The target is an acyloxyacyl hydrolase from Alphaproteobacteria. Its site combines a helical stretch with neighbouring loops, offering aromatic and aliphatic side chains among charged ones. The binder is a nanobody.

Target sequence: MSRTLLMALVCAATVGASAARAGEVFLGAYAHDVDDGISYGKFEDGAQIVGGVRTTALDELKFLGRPRVHLLAGVNTAGGTNYAAAGLAWRFNLSERVYVQPGIGLAIHDGRVNLPSPDAPGLTPEERLKRLRDFQTKLDLGSRVLFEPELSVGWKATRRLSVELSWIHLSHAKLAGDYNPGVGDVGVRLLYRYGLDR

Starting nanobody: QWQLVESGGGLVQAGGSLRLSCTASGFTIGEYLMGWYRQTAGNEREWVAWISNAGRTKYADSVKGRFTISRDNAKNTVYLQMNSLKPEDTAVYYCAALDLGRYKASWGQGTPVTVSS

Modelled complex:
């Protein structure tokens, strides 16, 4: 087992152990690849089903403002881009029942990067046509690893349940080239808080 | 009838710049992949650049870093900004609109560009 894989497994176990004591789980349905003002939108169809976990605010990270760590995965219902992300979120209460929660992380995805050139030598006419159609119609995210900025607004329905309006954006911020269409998902998720009993 | 009209060609010294325009009439370019090609005498037409309906661009290696394709769908126009021109860029430049759903292309009449040494 490589040292890199071992370190990744140790990091995952540490976050998992923290979430096991107390934390949040969430599941939601999102409109996928919307025109959210910073992504191109409308390349991919269907809904995104997003589920994940989030820790309590971490005292171990108080020098960063006591963020929560999240892990999430999104699956497209129409065969589009799926992703997994990990990151940090900060919860700011606006009232006893309403909060806003910006966050940022990193994502990996199974979507397309660097679509093959339609002008490559040796293509049959059919191969060229397919590449031209893909060039126009397929979401090419430009990098396998993307930034995952997000913003949510939550309403605490009970002590353990919240409803969140959530915006998730994935892009490489032009670090992998000038073409950066991004993908934006906007939706609603249900959140359950666990481990509050003592 | 679909028409594409190129303009902005001319004579320019090596190292100079030109901006080509391609204005469409009879259809709107918003849903189509647009491209620039060029041709020298006795040779086949060479691809220069493509721009998708969403603004994604692709360039031939010979022009990458020097040429920029752009589109303005409100003006029904595609542009080719050509910087750092070389004598090898001398050609007739053609605009194309590609209807990939119908496997059909529309071409302009071409605009000549001459780059002197």
């Amino acid at each position: 087992m490589s040292r890199t894989l071992l370190m990744a497994l140790v990091c995952a176990a540490t976050v998992g152990a923290s979430a096991a004591r107390a934390g949040e789980v969430f599941l939601g349905a999102y409109a996928h690849d919307v025109d959210d003002g910073i992504s191109y939108g409308k390349f991919e169809d269907g809904a995104q089903i997003v589920g994940g976990v989030r820790t309590t605010a971490l005292d171990e990270l108080k020098f960063l403002g006591r963020p929560r760590v999240h892990l999430l995965a999104g699956v497209n219902t129409a065969g589009g881009t799926n992703y997994a992300a990990a990151g940090l979120a900060w919860r700011f209460n606006l009232s006893e029942r309403v909060y806003v929660q910006p966050g940022i992380g990193l994502a990996i995805h199974d979507g397309r990067v660097n679509l093959p050139s339609p002008d490559a030598p040796g293509l049959t006419p059919e191969e060229r046509l397919k590449r031209l159609r893909d060039f126009q119609t397929k979401l090419d995210l430009g990098s396998r690893v993307l930034f995952e900025p997000e913003l949510s607004v939550g309403w605490k329905a009970t002590r353990r349940l919240s409803v969140e309006l959530s915006w998730i954006h994935l892009s490489h911020a032009k670090l992998a080239g000038d073409y950066n269409p991004g993908v934006g998902d906007v939706g609603v998720r249900l959140l359950y808080r666990y481990g509050l009993d003592r | 009838q679909w028409q594409l009209v190129e303009s902005g060609g001319g004579l320019v010294q090596a190292g100079g710049s030109l901006r080509l325009s391609c204005t469409a009439s009879g259809f709107t370019i918003g849903e189509y992949l647009m491209g620039w090609y060029r041709q020298t005498a006795g040779n086949e037409r060479e691809w220069v650049a493509w721009i998708s309906n969403a603004g994604r661009t692709k360039y031939a290696d010979s022009v990458k870093g020097r040429f920029t394709i752009s589109r303005d769908n409100a003006k029904n126009t595609v542009y080719l900004q050509m910087n750092s021109l070389k004598p090898e860029d001398t050609a007739v430049y053609y605009c194309a609109a590609l209807d990939l759903g119908r496997y059909k292309a529309s071409w302009g009449q071409g605009t000549p560009v001459t780059v002197s040494s």

Numbering is sequential along each chain, not by an antibody scheme. Every structure here is predicted, and every binding outcome is inferred from those structures rather than measured.

At the start, the binder's Leu33, Trp50, Leu100 and Tyr103 cover the target's helical Leu129, Leu132, Arg133, Phe135 and Gln136, while CDR2 also reaches the adjoining loops.

## Round 1: G30F and N53S

With G30F and N53S, computed binding goes up, and this becomes the working design. In CDR1, Phe30 grazes target Tyr40, where glycine had no steady contact. In CDR2, Asn53 rested against target Gln136, whereas Ser53 hydrogen-bonds to it. Binder Leu33 loses its backbone hydrogen bond to that glutamine. Either mutation could account for the gain.

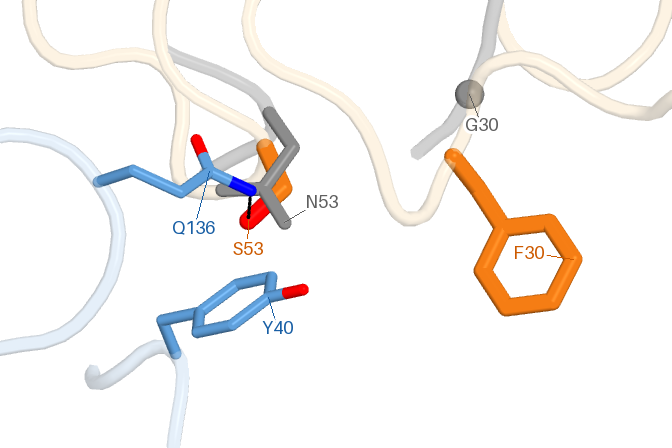
G30F and N53S near Tyr40 and Gln136, with old side chains gray, new ones orange and target residues blue. Here and below, any dashes link polar atoms that lie close in one sampled model; the text counts only contacts that most of the models share.

## Round 2: L33N

L33N is predicted to be very harmful. This CDR1 leucine lies against target Leu132, Phe135 and Gln136, and with asparagine the nanobody cannot be placed reliably. A polar amide probably suits this largely hydrophobic patch poorly.

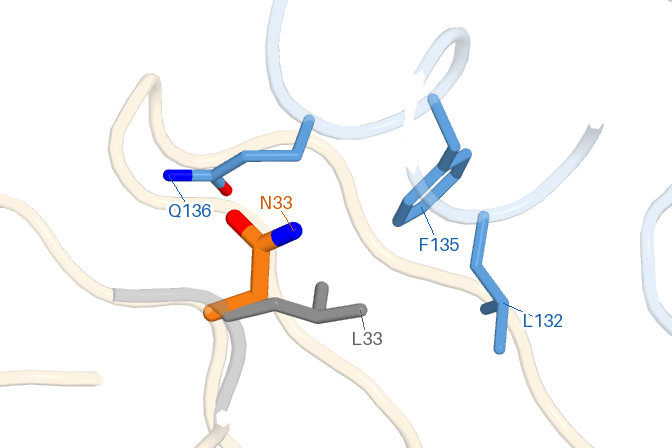
L33N overlaid on the earlier pose, beside target Leu132, Phe135 and Gln136.

## Round 3: A54M

Predicted binding is reduced by A54M. Both alanine and methionine at this CDR2 position meet target Tyr40 and Phe43, so the contacts do not explain the drop. Alanine stays.

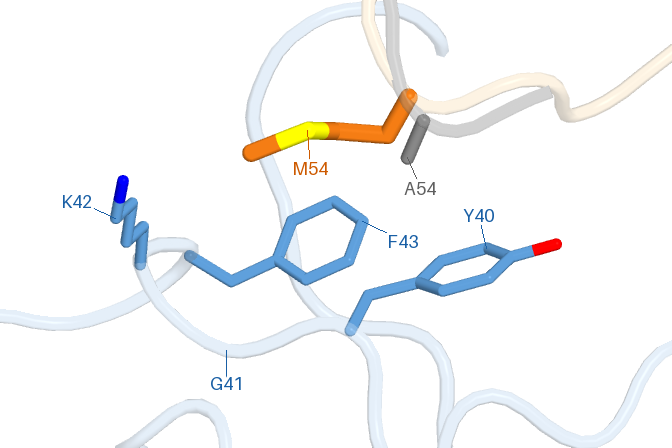
A54M beside target Tyr40 and Phe43.

## Round 4: K58N

K58N sends computed binding sharply down. In CDR2, Lys58 lies along target Asp119 and Phe135, but the variant has no dependable placement. Asparagine may be too short and polar to cover that surface.

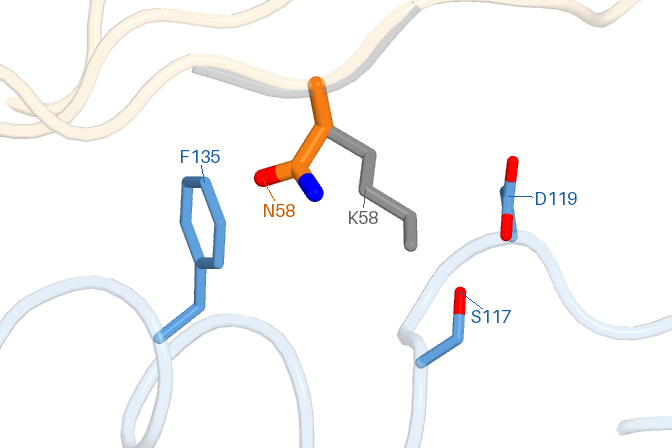
K58N overlaid on the earlier pose, near target Ser117, Asp119 and Phe135.

## Round 5: L33R and T57S

Together, L33R and T57S greatly reduce predicted binding, and no convincing complex emerges. Arginine would bring charge and bulk to target Leu132 and Phe135, while CDR2's Thr57 only brushed Phe135. That makes L33R the likelier cause, though it is not isolated.

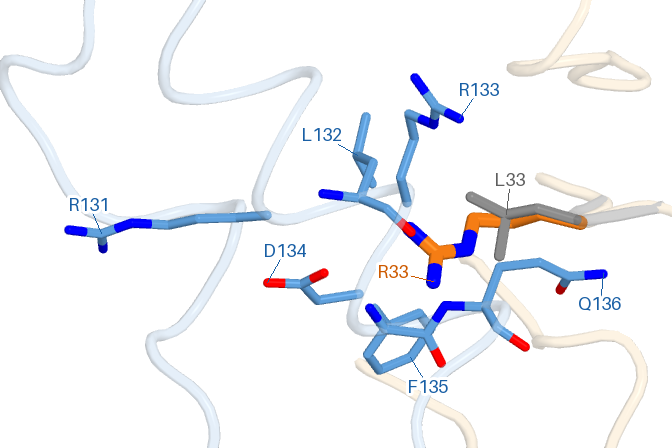
L33R overlaid on the earlier pose, near target Leu132, Phe135 and Gln136.

## Round 6: K58W

Predicted binding is greatly improved by K58W, which joins the working design. Tryptophan keeps lysine's contacts with target Asp119 and Phe135, adds Pro118 and hydrogen-bonds to Ser117. The indole plausibly fits because it offers a broad face to proline and phenylalanine along with a hydrogen-bond donor.

Elsewhere, binder Glu31 gains a salt bridge to target Lys42, and binder Trp50 trades target Asp119 for Arg128.

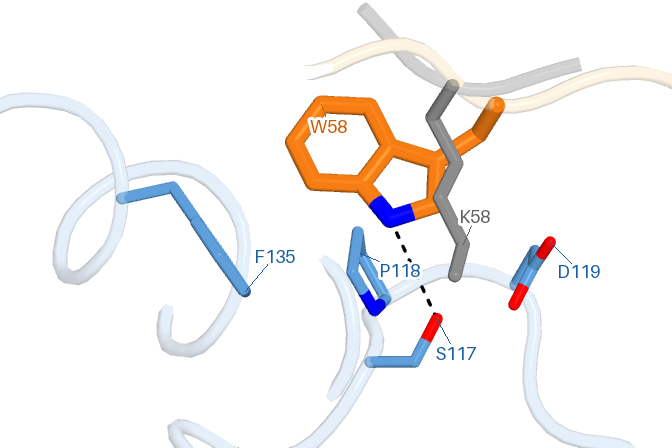
K58W among target Ser117, Pro118, Asp119 and Phe135.

## Round 7: A54G and Y59G

The CDR2 pair A54G and Y59G is predicted to be severely harmful. Ala54 sat against target Tyr40, Phe43 and Tyr179, while Tyr59 only skimmed target Asp119. The variant cannot be positioned with confidence. Two glycines may both strip away packing and loosen the backbone.

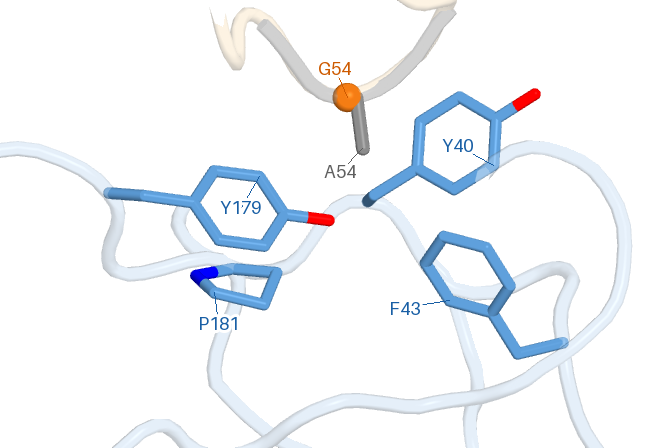
A54G overlaid on the earlier pose, near target Tyr40, Phe43 and Tyr179.

## Round 8: F30Y and S53A

Computed binding goes down with F30Y and S53A. Binder Tyr30 stays against target Tyr40 and exchanges contact with Lys42 for a hydrogen bond to Asp35. Binder Ala53 also touches Tyr40, but lacks serine's hydrogen bonds to it and to target Gln136. Their loss may outweigh the new bond.

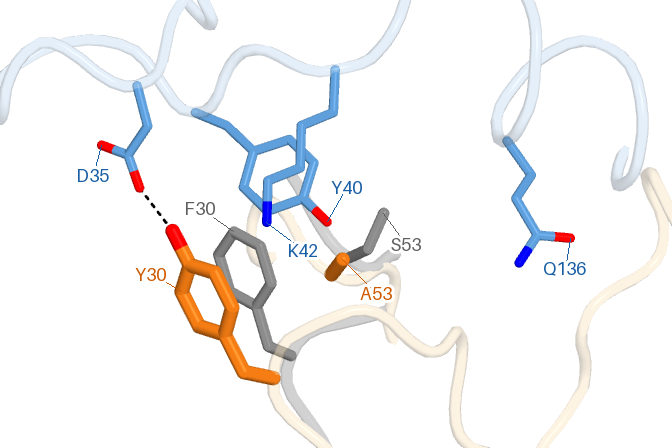
F30Y and S53A with target Asp35, Tyr40, Lys42 and Gln136.

## Round 9: L33E

L33E leaves predicted binding much reduced. Leucine contacted target Leu132 and Gln136, and glutamate yields no trustworthy arrangement. As with asparagine, the cost of burying a polar group is a likely reason.

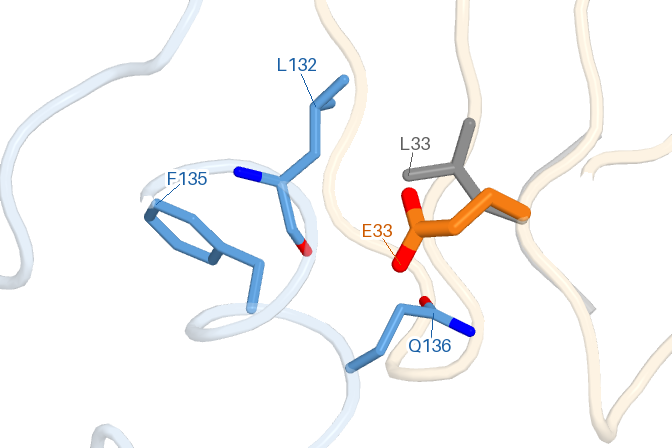
L33E overlaid on the earlier pose, beside target Leu132, Phe135 and Gln136.

## Round 10: E31D and G101W

E31D with G101W is predicted to be helpful, and both are carried forward. In CDR1, Asp31 preserves glutamate's salt bridge to target Lys42 and backbone hydrogen bond to Gln136. In CDR3, Trp101 lies against target Arg133 and Thr137, where glycine made no lasting contact, and binder Leu100 gains a backbone hydrogen bond to Arg133. The added contacts point toward Trp101, but this round cannot separate the mutations.

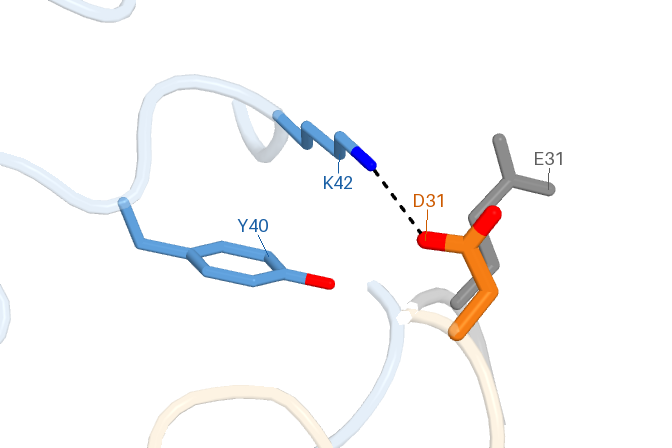
E31D near target Tyr40 and Lys42.

## Round 11: L33S and W50I

Computed binding drops steeply with L33S and W50I. Binder Ser33 hydrogen-bonds to target Gln136 but gives up leucine's contact with Leu132. In CDR2, Ile50 retains target Arg128 and Leu132 but misses Pro118. The salt bridge to target Lys42 also disappears. Shrinking two hydrophobic side chains seems to unsettle the wider interface.

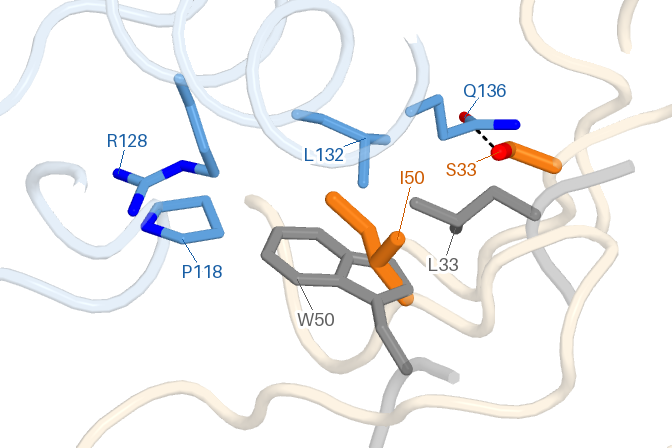
L33S and W50I with target Pro118, Arg128, Leu132 and Gln136.

## Round 12: W101D and Y103L

Predicted binding is essentially unchanged by W101D and Y103L, so the working design stands. Binder Asp101 replaces tryptophan's packing with a salt bridge to target Arg133. Binder Leu103 still meets target Leu129 but loses tyrosine's hydrogen bond to Arg133. Charge pairing may offset what the rings provided.

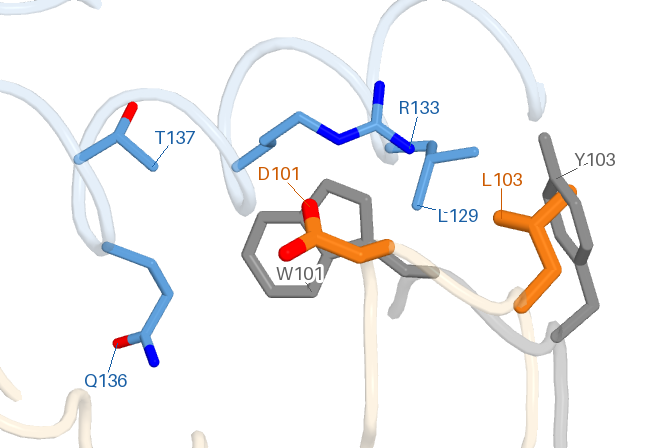
W101D and Y103L near target Leu129, Arg133 and Thr137.

## Round 13: S53N and W58K

Restoring two starting residues through S53N and W58K is predicted to be very harmful. Binder Asn53 keeps the backbone hydrogen bond to target Gln136 but loses serine's other bonds to Gln136 and Tyr40. Of tryptophan's target partners, Lys58 retains only Phe135. The latter loss agrees with round 6, although both mutations may contribute.

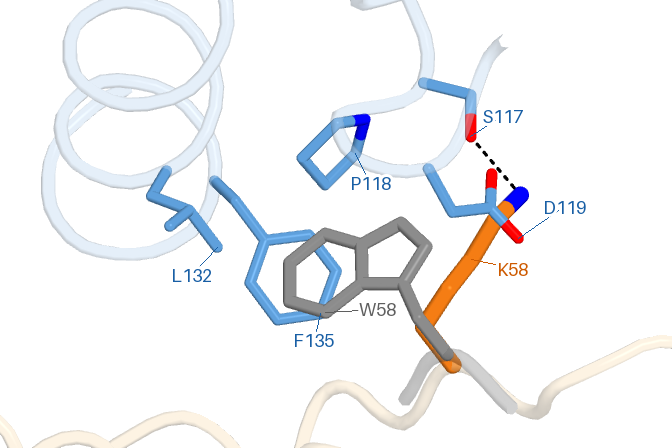
W58K with target Ser117, Pro118, Asp119 and Phe135.

## Round 14: W58K and W101V

W58K and W101V take computed binding far down. Binder Lys58 touches target Ser117 and Phe135, without the hydrogen bond or the Pro118 and Asp119 contacts. Binder Val101 makes no steady contact, apparently too short to reach target Arg133 and Thr137. As in round 13, the salt bridge to target Lys42 is lost.

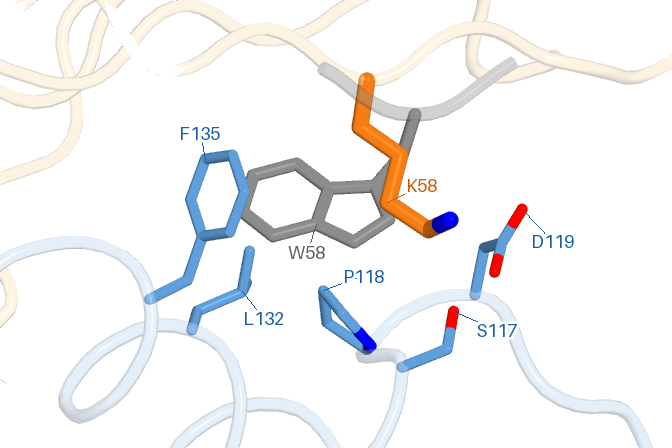
W58K beside target Ser117, Pro118, Asp119 and Phe135.

## Round 15: L33G and W50F

Predicted binding is heavily reduced with L33G and W50F. Binder Gly33 forms a backbone hydrogen bond to target Gln136 but has no side chain to cover Leu132. Binder Phe50 exchanges target Pro118 for Leu129. The bonds from binder Asp31 and Trp58 also go, suggesting a shifted fit.

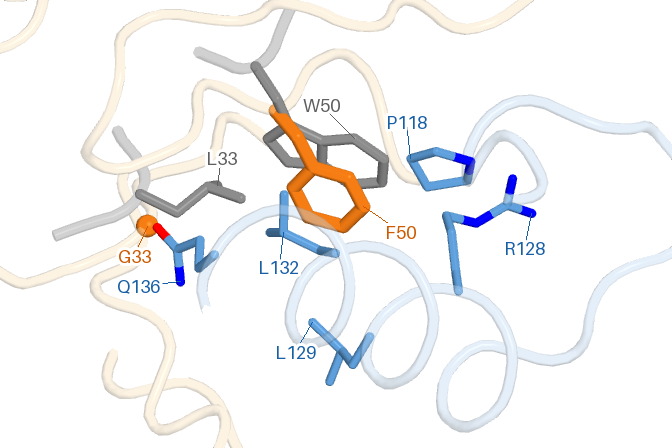
L33G and W50F among target Pro118, Arg128, Leu129, Leu132 and Gln136.

## Round 16: S52T and G55M

S52T and G55M, both in CDR2, are predicted to do substantial harm. Thr52 presses on target Phe135, which serine only grazed, while Met55, like glycine, scarcely reaches target Tyr179. Between them, binder Ser53 loses its hydrogen bond to target Tyr40, and binder Ala54 leaves Tyr179. Added bulk or lost glycine flexibility may distort the turn.

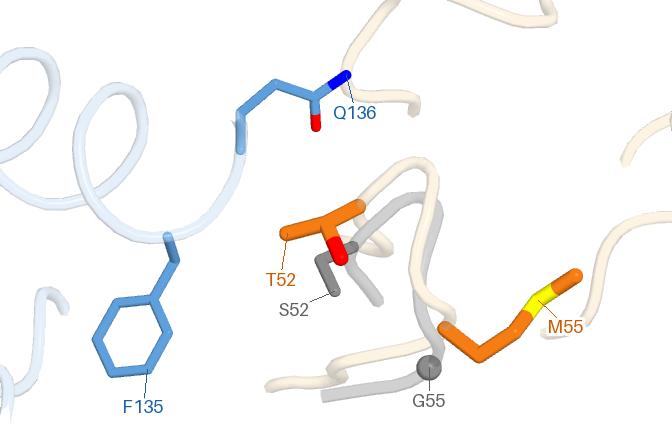
S52T and G55M with target Phe135 and Gln136.

## Round 17: W50F

W50F alone brings computed binding down sharply. Tryptophan spanned target Pro118, Arg128 and Leu132, whereas phenylalanine reaches only Leu132. Binder Trp58 also loses its hydrogen bond to target Ser117. The smaller ring appears unable to bridge loop and helix.

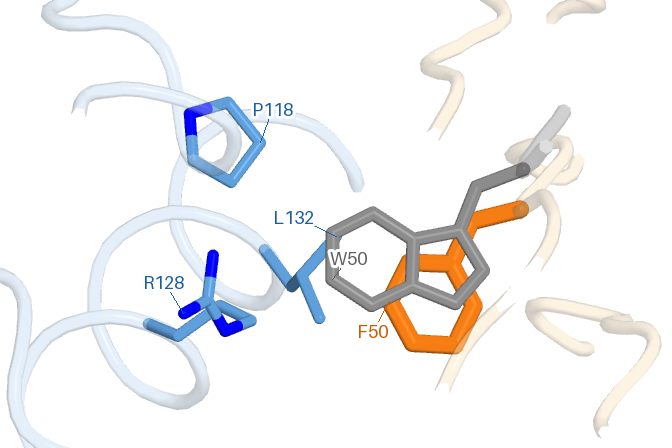
W50F beside target Pro118, Arg128 and Leu132.

## Round 18: D31E

D31E is predicted to be harmless, with no clear gain, and Asp31 stays. Glutamate keeps the backbone hydrogen bond to target Gln136 but here loses the salt bridge to Lys42. That bridge therefore seems dispensable, and G101W probably supplied the gain in round 10.

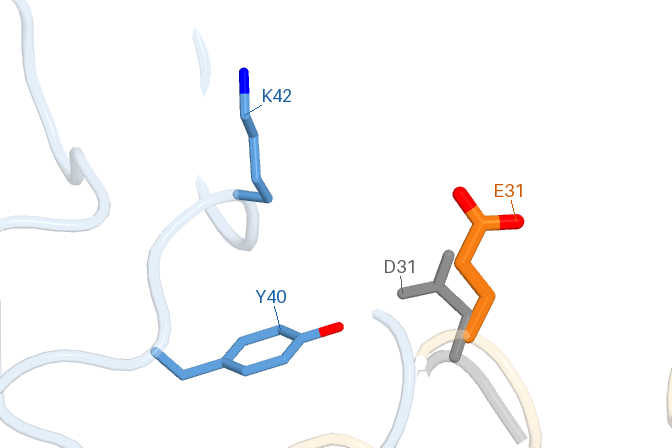
D31E near target Tyr40 and Lys42.

## The resulting design

The best design is that of round 10, carrying G30F, E31D, N53S, K58W and G101W. Its predicted binding is greatly improved over the start, and its interface is modelled with confidence.

Final nanobody: QWQLVESGGGLVQAGGSLRLSCTASGFTIFDYLMGWYRQTAGNEREWVAWISSAGRTWYADSVKGRFTISRDNAKNTVYLQMNSLKPEDTAVYYCAALDLWRYKASWGQGTPVTVSS

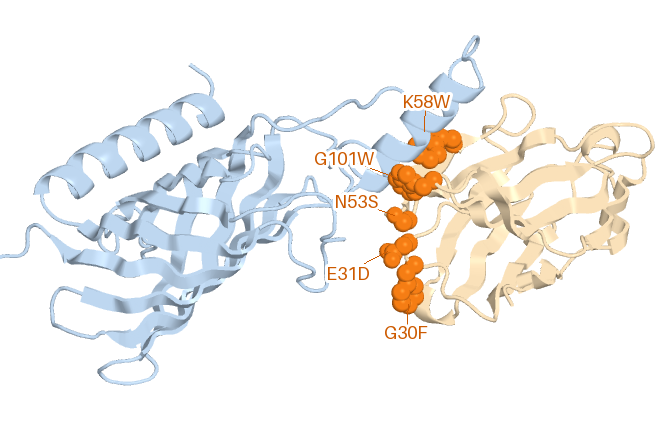
The whole complex, with the target pale blue, the binder pale orange and side chains that differ from the start as orange spheres.

The predictions favor tryptophans at binder positions 50 and 58, linking the target's Pro118 loop to its helix, and hydrophobic Leu33 against target Leu132. Single mutations support all three. In CDR2 they favor a compact turn, with Ala54 against the target's aromatic rings and, on evidence from paired mutations, Ser53 hydrogen-bonding to target Tyr40 and Gln136.

Binder position 101 appears to benefit from engaging target Arg133, whether through tryptophan or, alongside Y103L, aspartate. Position 31 accepts either acidic residue. The predictions disfavor polar or charged residues at 33, smaller side chains at 50 or 58, methionine at 54, and the paired mutations that add glycines or bulk to CDR2.